Mutating an antibody Fv against ribonuclease P protein component 2

The target is ribonuclease P protein component 2 from a Candidatus Aenigmatarchaeota archaeon.

Target sequence: MREKKRYIVFRIHSEQPVPYHSLKSAIIDSLLEFLGENDFAKAKPRLIKNLCNGKEGFLQTSPKWVDPCKFALALVHQVADQKIIIQTIKVAGTIKSGKLALIANKKFP

Starting Fv, with heavy chain (HC) and light chain (LC) each numbered sequentially: VH: EVQLVESGGGLVQPGGSLRLSCAASGFTISKYWMSWVRQAPGKGLEWVANIRHKRNRKYYLDSLKGRFTISRDNAKNSLYLQMNSLRAEDTAVYYCARAILPGDLALAPWGQGTLVTVSS VL: DIQMTQSPSSLSASVGDRVTITCRASQGVDDDLAWYQQKPGKAPKLLLYAIDDLESGVPSRFSGSGSGTDFTLTISSLQPEDFATYYCQQYPYFRLTFGQGTKVEIK

Co-folded model of the target and the binder:
Amino acid sequence: MREKKRYIVFRIHSEQPVPYHSLKSAIIDSLLEFLGENDFAKAKPRLIKNLCNGKEGFLQTSPKWVDPCKFALALVHQVADQKIIIQTIKVAGTIKSGKLALIANKKFP
Amino acid sequence: EVQLVESGGGLVQPGGSLRLSCAASGFTISKYWMSWVRQAPGKGLEWVANIRHKRNRKYYLDSLKGRFTISRDNAKNSLYLQMNSLRAEDTAVYYCARAILPGDLALAPWGQGTLVTVSS
Amino acid sequence: DIQMTQSPSSLSASVGDRVTITCRASQGVDDDLAWYQQKPGKAPKLLLYAIDDLESGVPSRFSGSGSGTDFTLTISSLQPEDFATYYCQQYPYFRLTFGQGTKVEIK
Repeated sequence: MREKKRYIVFRIHSEQPVPYHSLKSAIIDSLLEFLGENDFAKAKPRLIKNLCNGKEGFLQTSPKWVDPCKFALALVHQVADQKIIIQTIKVAGTIKSGKLALIANKKFP
Repeated sequence: EVQLVESGGGLVQPGGSLRLSCAASGFTISKYWMSWVRQAPGKGLEWVANIRHKRNRKYYLDSLKGRFTISRDNAKNSLYLQMNSLRAEDTAVYYCARAILPGDLALAPWGQGTLVTVSS
Repeated sequence: DIQMTQSPSSLSASVGDRVTITCRASQGVDDDLAWYQQKPGKAPKLLLYAIDDLESGVPSRFSGSGSGTDFTLTISSLQPEDFATYYCQQYPYFRLTFGQGTKVEIK
């Protein structure tokens, strides 16, 4: 059976757009600290580079690990020497659905 | 200047042990993932082990797990590879390398390498 | 287990030629892909990371592209100093995996 995927769609609140590599470092560190190595390997979380623009992003994981990954994202409060807030906008089953949620959220926050 | 210098290579008999050292200068080793990569004569690059910058989490090539141990000493700003139960196929130049960013395991810089020869 | 397969294993080209080296992952697990250059008797040197980000001090004739499982290193105009073996690398689940290498020879 194919593994099902879920996308945690998020917005970053910060003074300046967050560089991708700094964001990835902070998110991966938080995931490892919160989940531990064994659960990280089960969750298989992956930040999708081409969908991260410094203000928004997508974290891919499996359905069972969505809530733990959301908590790990919420624990990230600083990246590249600036304070940030990562806000989950939607948990989507497809990238298309996630992109539509970001558009709708901009119009009606 | 950011620099890595390996040492501790040499000739060792099969079944023997050897400890490689990697002295880092120009940066703080505890802020980066660090890796060992080896290259057998005339062959390609093969990853050996890495160690996370936090909590000393360690990852190994599966075939080496149990025989090789990566470690670091933050006070000496140094990385180590303990190699036990050495075999002829472990003959290689061993490189120490730094991840370019805490979240990116692309490697720069690399040390000059130290040769390990396992032969009877 | 992710395997990285480079193509070709070797090539010969003239100074000024456009050279393309490909790297294929057995599955698309990570968008972060690095390219290295290694000259005989020397340690590898990082050229590109994160598919297409150029490492500091690397000439702009080097570029990267690709997505999913297929990635490409391009040298837009081969120079005499580009004689070397080139490796691709990913790090799925924090385990580094290298391609087998591509040797570039100048005619």

Every structure and effect described here comes from a computed model of the complex, and none has been measured.

The first trial, LC Y93F/F94N, changes neighbors in CDR-L3. LC Tyr93 rests against target Lys44, and LC Phe94 against target Ile28, Leu32 and Phe40. Predicted affinity decreases sharply, and the model cannot place the antibody reliably. A small, polar asparagine is probably a poor partner for that hydrophobic patch, though the mutations are not tested separately. The starting design remains the incumbent, the best so far.

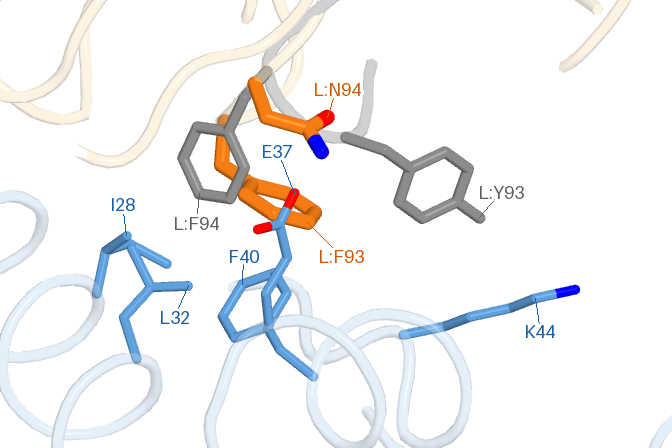
LC Y93F/F94N laid onto the earlier pose near target Ile28, Leu32, Phe40 and Lys44, with old side chains gray, new ones orange and target residues blue. Here and below, any dashes link polar atoms that lie close in one sampled model; a bond that most other predictions lack is treated as absent in the text.

Trial 2, HC L101M, replaces a CDR-H3 leucine that lies against target His21. Predicted affinity is essentially unchanged, so leucine stays. Methionine makes the same contact, suggesting that either nonpolar side chain can cover the histidine.

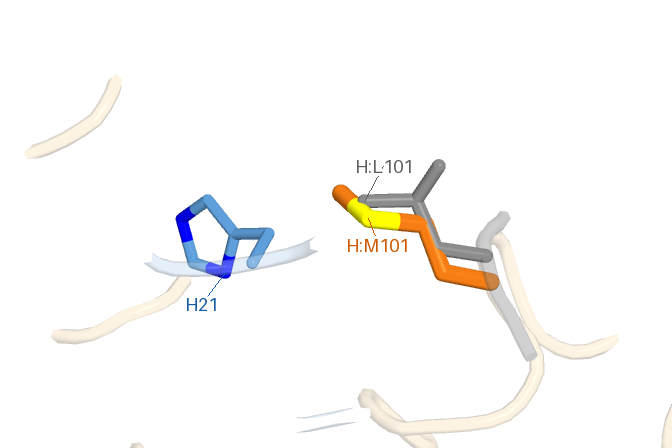
HC L101M beside target His21.

Trial 3 combines HC L101V with LC D31R. HC Leu101 contacts target His21, while LC Asp31 in CDR-L1 forms a salt bridge with target Arg46. The pair is predicted to impair binding severely and is discarded. No dependable pose emerges, but arginine would bring positive charge to an already basic surface, and the shorter valine may reach the histidine less well.

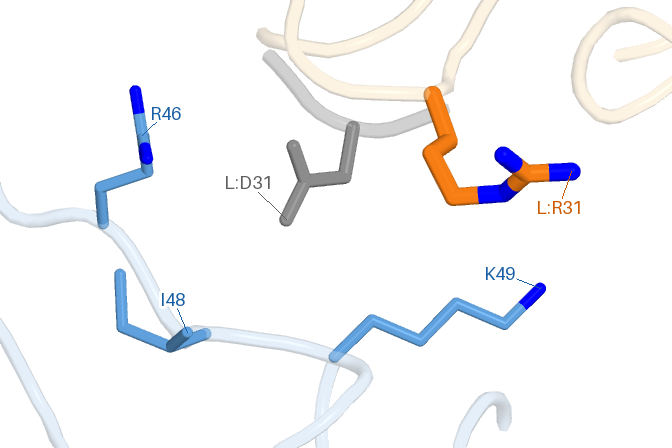
LC D31R near target Arg46, Ile48 and Lys49.

In trial 4, LC D32N removes the charge from a CDR-L1 aspartate paired with target Lys24. Predicted affinity holds about level, and the incumbent stands. LC Asn32 hydrogen-bonds to the lysine, while LC Asp31 leaves target Arg46 to engage target Lys24 and Tyr20. The neighboring acid seems to make up for the missing charge.

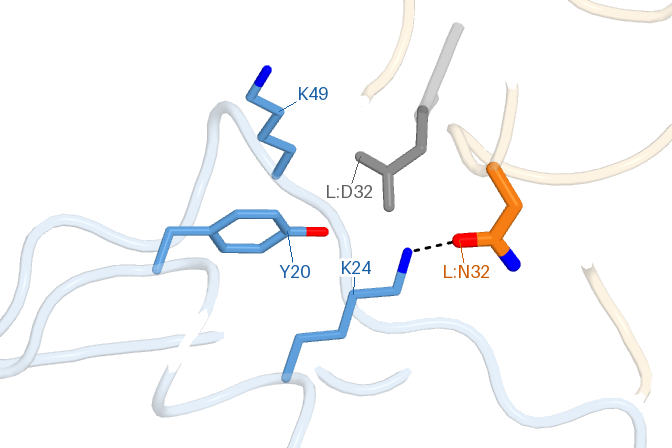
LC D32N with target Tyr20, Lys24 and Lys49.

Trial 5, HC R52N/R55G, turns to CDR-H2. HC Arg52 forms salt bridges with target Asp29 and Glu33 and touches target Leu32; HC Arg55 also pairs with Glu33. Predicted affinity decreases, and the arginines stay. Neither replacement holds a lasting contact, and HC His53 and Lys54 let go of target Asp29, the lysine moving to Glu33. The loop likely loses too much of its hold on this acidic helix.

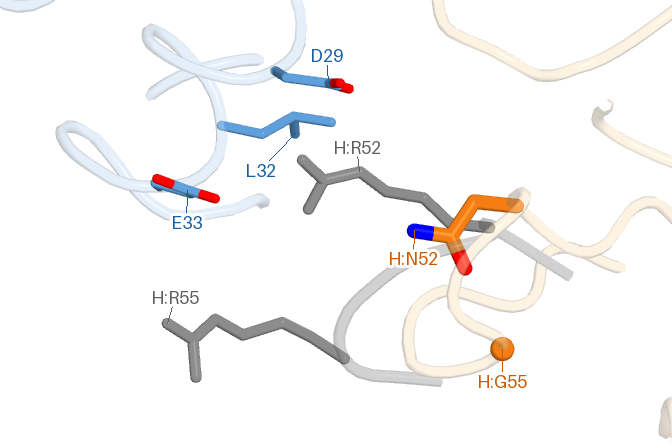
HC R52N/R55G facing target Asp29, Leu32 and Glu33.

Trial 6 joins HC P102F to LC Y49S/D52E. HC Pro102 in CDR-H3 only grazes target Ser25, framework residue LC Tyr49 leans on target His21, and LC Asp52 in CDR-L2 pairs with target Lys49. The set is predicted to impair binding and is dropped. HC Phe102 gains a backbone hydrogen bond to target Ser25, but LC Ser49 and Glu52 scarcely reach their partners. Lost aromatic packing and a lost salt bridge may outweigh the gain.

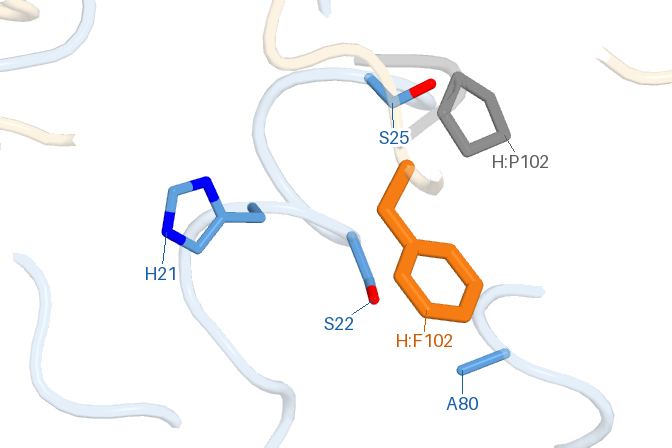
HC P102F near target His21, Ser22, Ser25 and Ala80, with the old binder laid onto the new pose.

Trial 7 is HC R55L/P102L with LC D32T. The original residues, respectively, pair with target Glu33, brush target Ser25 and pair with target Lys24. Predicted affinity decreases, leaving the incumbent in place. HC Leu55 finds no steady partner, and HC Leu102 and LC Thr32 make only marginal contact. LC Asp31 again moves to target Lys24, but probably cannot offset losses on both chains.

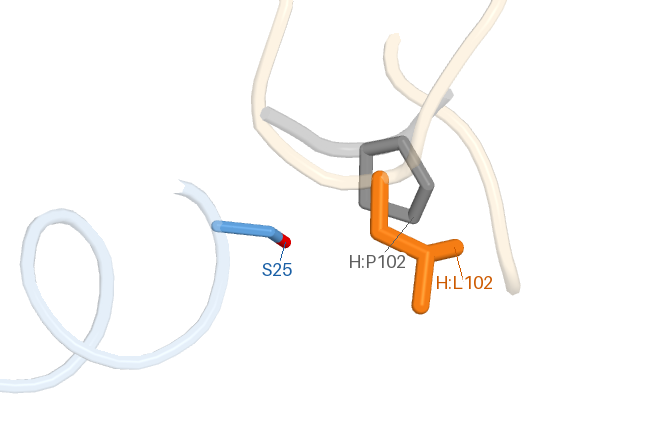
HC P102L beside target Ser25.

Trial 8 combines HC K58N with LC D32Q/A50I. HC Lys58 in CDR-H2 has no regular target contact, LC Asp32 pairs with target Lys24, and LC Ala50 in CDR-L2 meets target Lys49 through packing and a backbone hydrogen bond. Predicted affinity decreases steeply, and none is kept. With no reliable pose, the cause is uncertain; isoleucine, which branches close to the backbone, or the longer glutamine may fit badly.

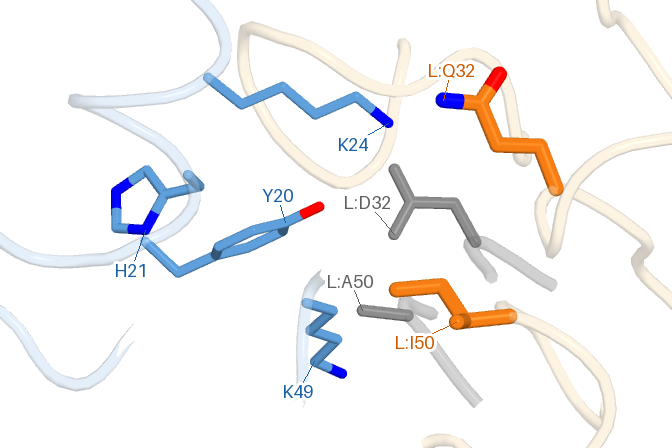
LC D32Q/A50I among target Tyr20, His21, Lys24 and Lys49.

Trial 9 makes HC R52Y/R57Y and LC A50L. HC Arg52 engages target Asp29, Leu32 and Glu33, HC Arg57 in the same loop hardly reaches target Glu37, and LC Ala50 sits against target Lys49. Together they are predicted to improve binding greatly, and this variant becomes the incumbent.

HC Tyr52 hydrogen-bonds to the side chain and backbone of target Asp29 while still touching Leu32. HC Tyr57 lies across target Leu32, Gly36 and Glu37, bonding to the backbone of the last, and HC Trp33 now also meets Leu32. LC Leu50 keeps the backbone bond and reaches target Tyr20, His21 and Lys24. Broader packing plausibly more than repays the lost salt bridges, including those of HC Arg55 and LC Asp31, although no single mutation can be credited.

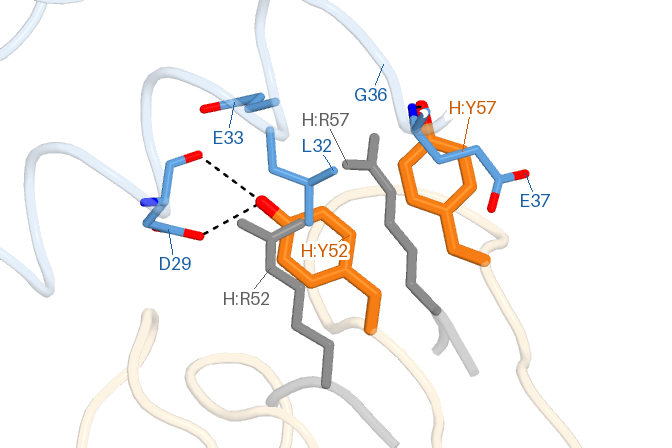
HC R52Y/R57Y along target Asp29, Leu32, Glu33, Gly36 and Glu37.

Trial 10 introduces HC H53L/R55I and LC L50F. HC His53 hydrogen-bonds to target Asp29, HC Arg55 now bonds to the backbone of target Glu33, and LC Leu50 nestles among target Tyr20, His21, Lys24 and Lys49. Predicted affinity decreases drastically, so all are set aside. The model settles on no trustworthy pose. The HC replacements lack side-chain hydrogen-bonding groups, and phenylalanine may be too bulky for the leucine's space.

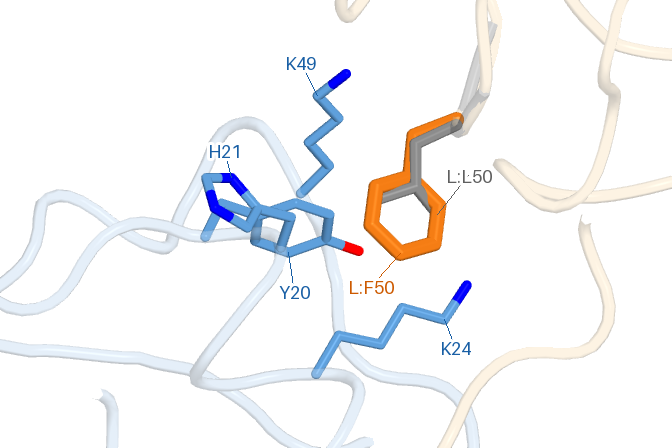
LC L50F laid onto the earlier pose near target Tyr20, His21, Lys24 and Lys49.

Trial 11, HC G103K, adds a side chain to a CDR-H3 glycine that makes a backbone hydrogen bond with target Ser25. This alone is predicted to impair binding severely, and glycine stays. The antibody no longer has a well-defined placement. A long, positive side chain probably finds too little room against the helix, close to target Lys24.

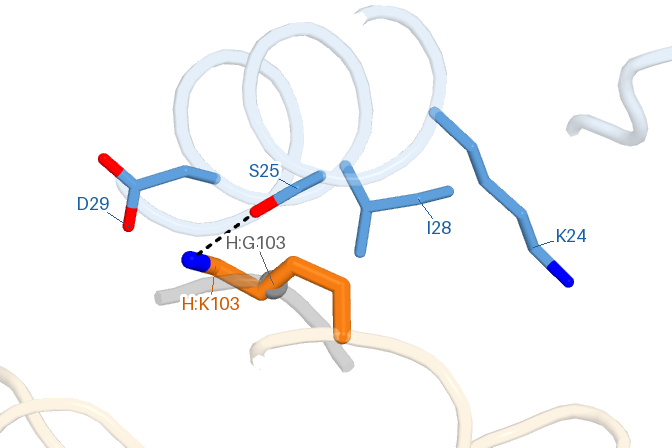
HC G103K beside target Lys24, Ser25, Ile28 and Asp29.

Trial 12 is HC R55G/Y57R/G103A. HC Arg55 bonds to the backbone of target Glu33, HC Tyr57 covers target Leu32, Gly36 and Glu37, and HC Gly103 bonds to target Ser25. A large decrease in predicted affinity follows, and the incumbent is retained. HC Gly55 loses contact, and HC Ala103 touches target Lys24 and Ser25 without the hydrogen bond. HC Arg57 gains a salt bridge to target Glu37, but HC Trp33 leaves Leu32. The new charge pair apparently cannot replace the lost packing and hydrogen bonds.

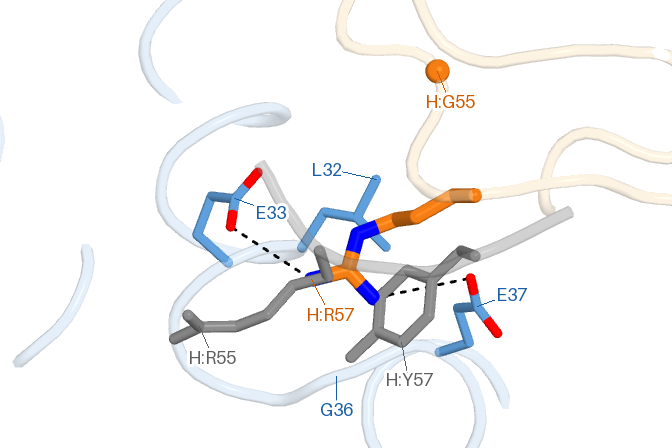
HC R55G/Y57R near target Leu32, Glu33, Gly36 and Glu37.

In trial 13, LC P92K replaces a CDR-L3 proline that makes no sustained contact with the target. The mutation is predicted to improve binding and joins the incumbent. The lysine makes no sustained contact either, so the interface offers no explanation. A change in loop shape is possible but unproven.

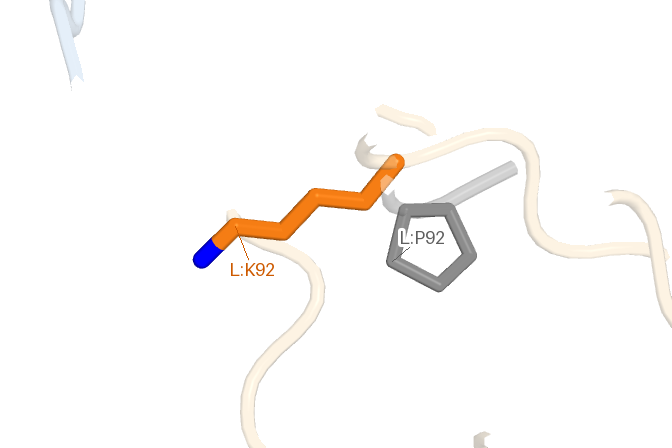
LC P92K, with no target residue close enough to be drawn.

Trial 14, LC D30L, alters a CDR-L1 aspartate that in the incumbent lies against target Arg46 and forms a salt bridge with it. Predicted affinity decreases sharply, so aspartate stays. Leucine keeps the packing but cannot pair with the charge. LC Asp32 takes up the arginine, while HC Trp33, Tyr52 and Leu101 each lose some contact. The acid at LC position 30 thus seems to help position the whole Fv.

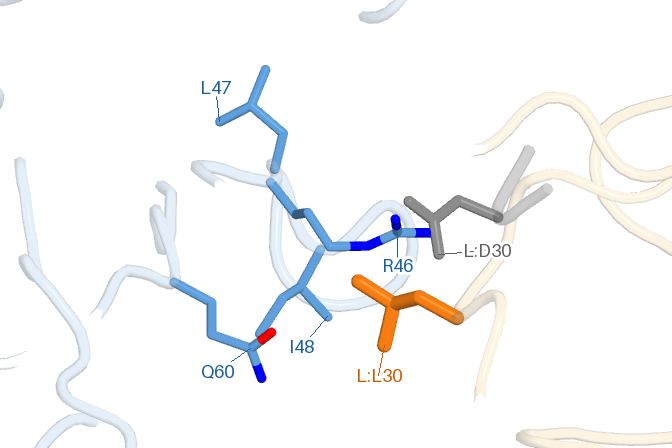
LC D30L near target Arg46, Leu47, Ile48 and Gln60.

Trial 15, LC E55Q, neutralizes a CDR-L2 glutamate with no steady target partner. The predicted effect on binding is negligible, and the mutation is not adopted. Glutamine also stays clear of the target, so this charge appears to matter little.

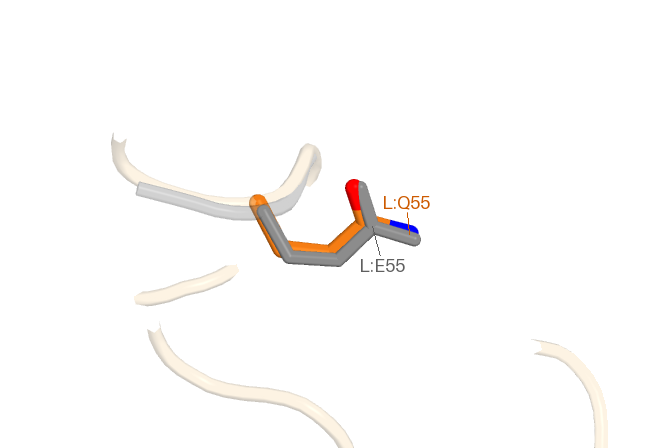
LC E55Q, with no target residue near enough to be shown.

Trial 16, HC R55K, exchanges the arginine bonded to the backbone of target Glu33 for another basic residue. Predicted affinity barely moves, and arginine remains. Lysine rests against Glu33 without that bond, suggesting that a long, positive side chain is enough here.

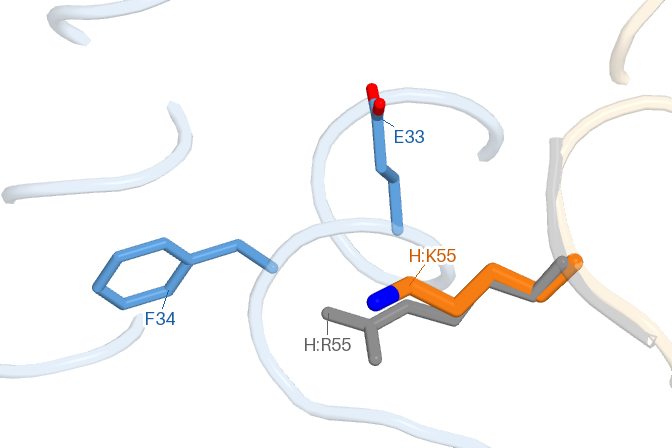
HC R55K beside target Glu33 and Phe34.

Trial 17 makes HC Y52N/Y57R/L101G. HC Tyr52 holds target Asp29 and Leu32, HC Tyr57 spans target Leu32, Gly36 and Glu37, and HC Leu101 covers target His21 and Ser25. The combination is predicted to impair binding greatly and is not kept. HC Asn52 and Gly101 only skim the target, HC Arg57 holds just target Leu32, and HC His53, Lys54 and Arg55 lose contacts too. Stripping packing from both loops is the likely cause.

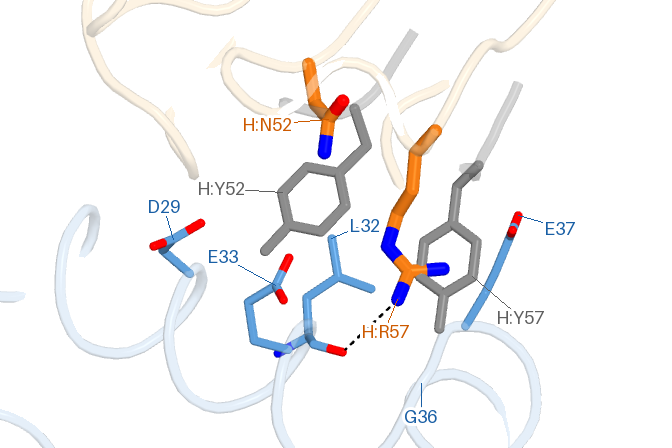
HC Y52N/Y57R along target Asp29, Leu32, Glu33, Gly36 and Glu37.

Trial 18, HC G103S/D104L, changes the CDR-H3 glycine bonded to target Ser25 and the adjacent aspartate, which hardly touches that serine. Predicted affinity increases, and the variant becomes the incumbent. HC Ser103 preserves the backbone bond, lies against target Ile28 and Asp29, and hydrogen-bonds to the latter. HC Leu104 covers target His21, Lys24 and Ser25. Serine may be small enough to fit where lysine likely is not, while offering a hydroxyl that alanine lacks. The leucine could equally account for the gain.

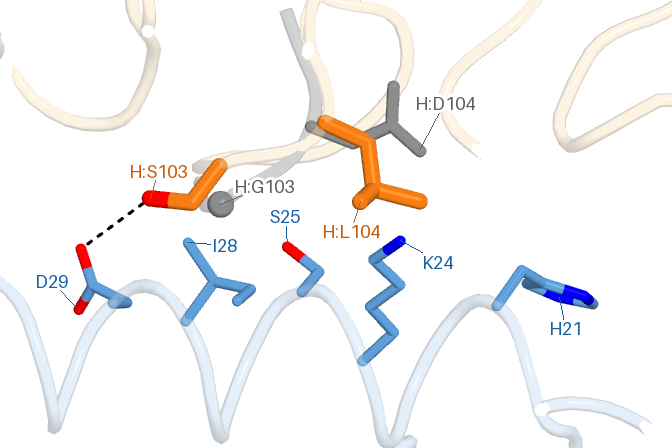
HC G103S/D104L against target His21, Lys24, Ser25, Ile28 and Asp29.

This last incumbent is the best design overall. It carries HC R52Y/R57Y/G103S/D104L and LC A50L/P92K, has a confidently modelled interface, and is predicted to bind far better than the start.

Final Fv: VH: EVQLVESGGGLVQPGGSLRLSCAASGFTISKYWMSWVRQAPGKGLEWVANIYHKRNYKYYLDSLKGRFTISRDNAKNSLYLQMNSLRAEDTAVYYCARAILPSLLALAPWGQGTLVTVSS VL: DIQMTQSPSSLSASVGDRVTITCRASQGVDDDLAWYQQKPGKAPKLLLYLIDDLESGVPSRFSGSGSGTDFTLTISSLQPEDFATYYCQQYKYFRLTFGQGTKVEIK

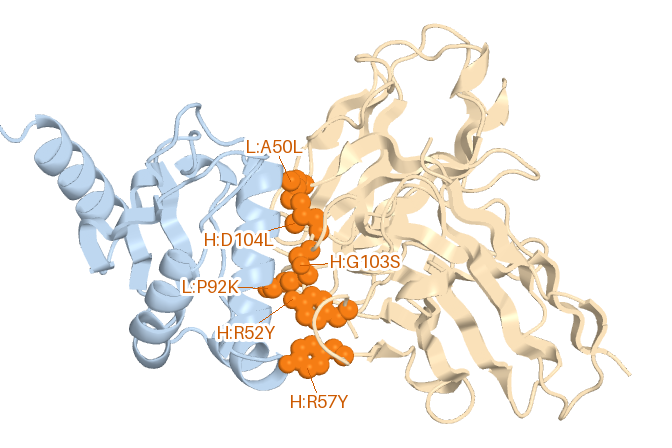
The whole final complex, with the target pale blue, the binder pale orange and side chains that differ from the start as orange spheres.

For this target, the predictions favor broad packing along its helical surface, supported by matched charges. Target Leu32 is best surrounded by aromatics: HC Trp33, Tyr52 and Tyr57, plus LC Phe94, which also meets target Ile28 and Phe40. The acidic target residues Asp29, Glu33 and Glu37 suit hydrogen-bond donors and basic side chains, supplied by HC Tyr52, His53, Lys54, Tyr59 and arginine or lysine at HC position 55.

Around target Tyr20, His21 and Ser25, the models prefer medium-sized nonpolar side chains, such as LC Leu50 and HC Leu101 and Leu104, with a small residue at HC position 103. The basic target residues Lys24, Arg46 and Lys49 call for aspartates at LC positions 30, 31, 32, 52 and 53, although asparagine is tolerated at 32. Lysine is favored over proline at LC position 92 for reasons the contacts do not reveal.

The clearest things to avoid, each predicted to impair binding on its own, are lysine at HC position 103 and leucine in place of LC Asp30. Evidence from combined mutations also argues, less firmly, against giving up the aromatics around target Leu32, shortening HC Leu101 or placing positive charge opposite target Arg46.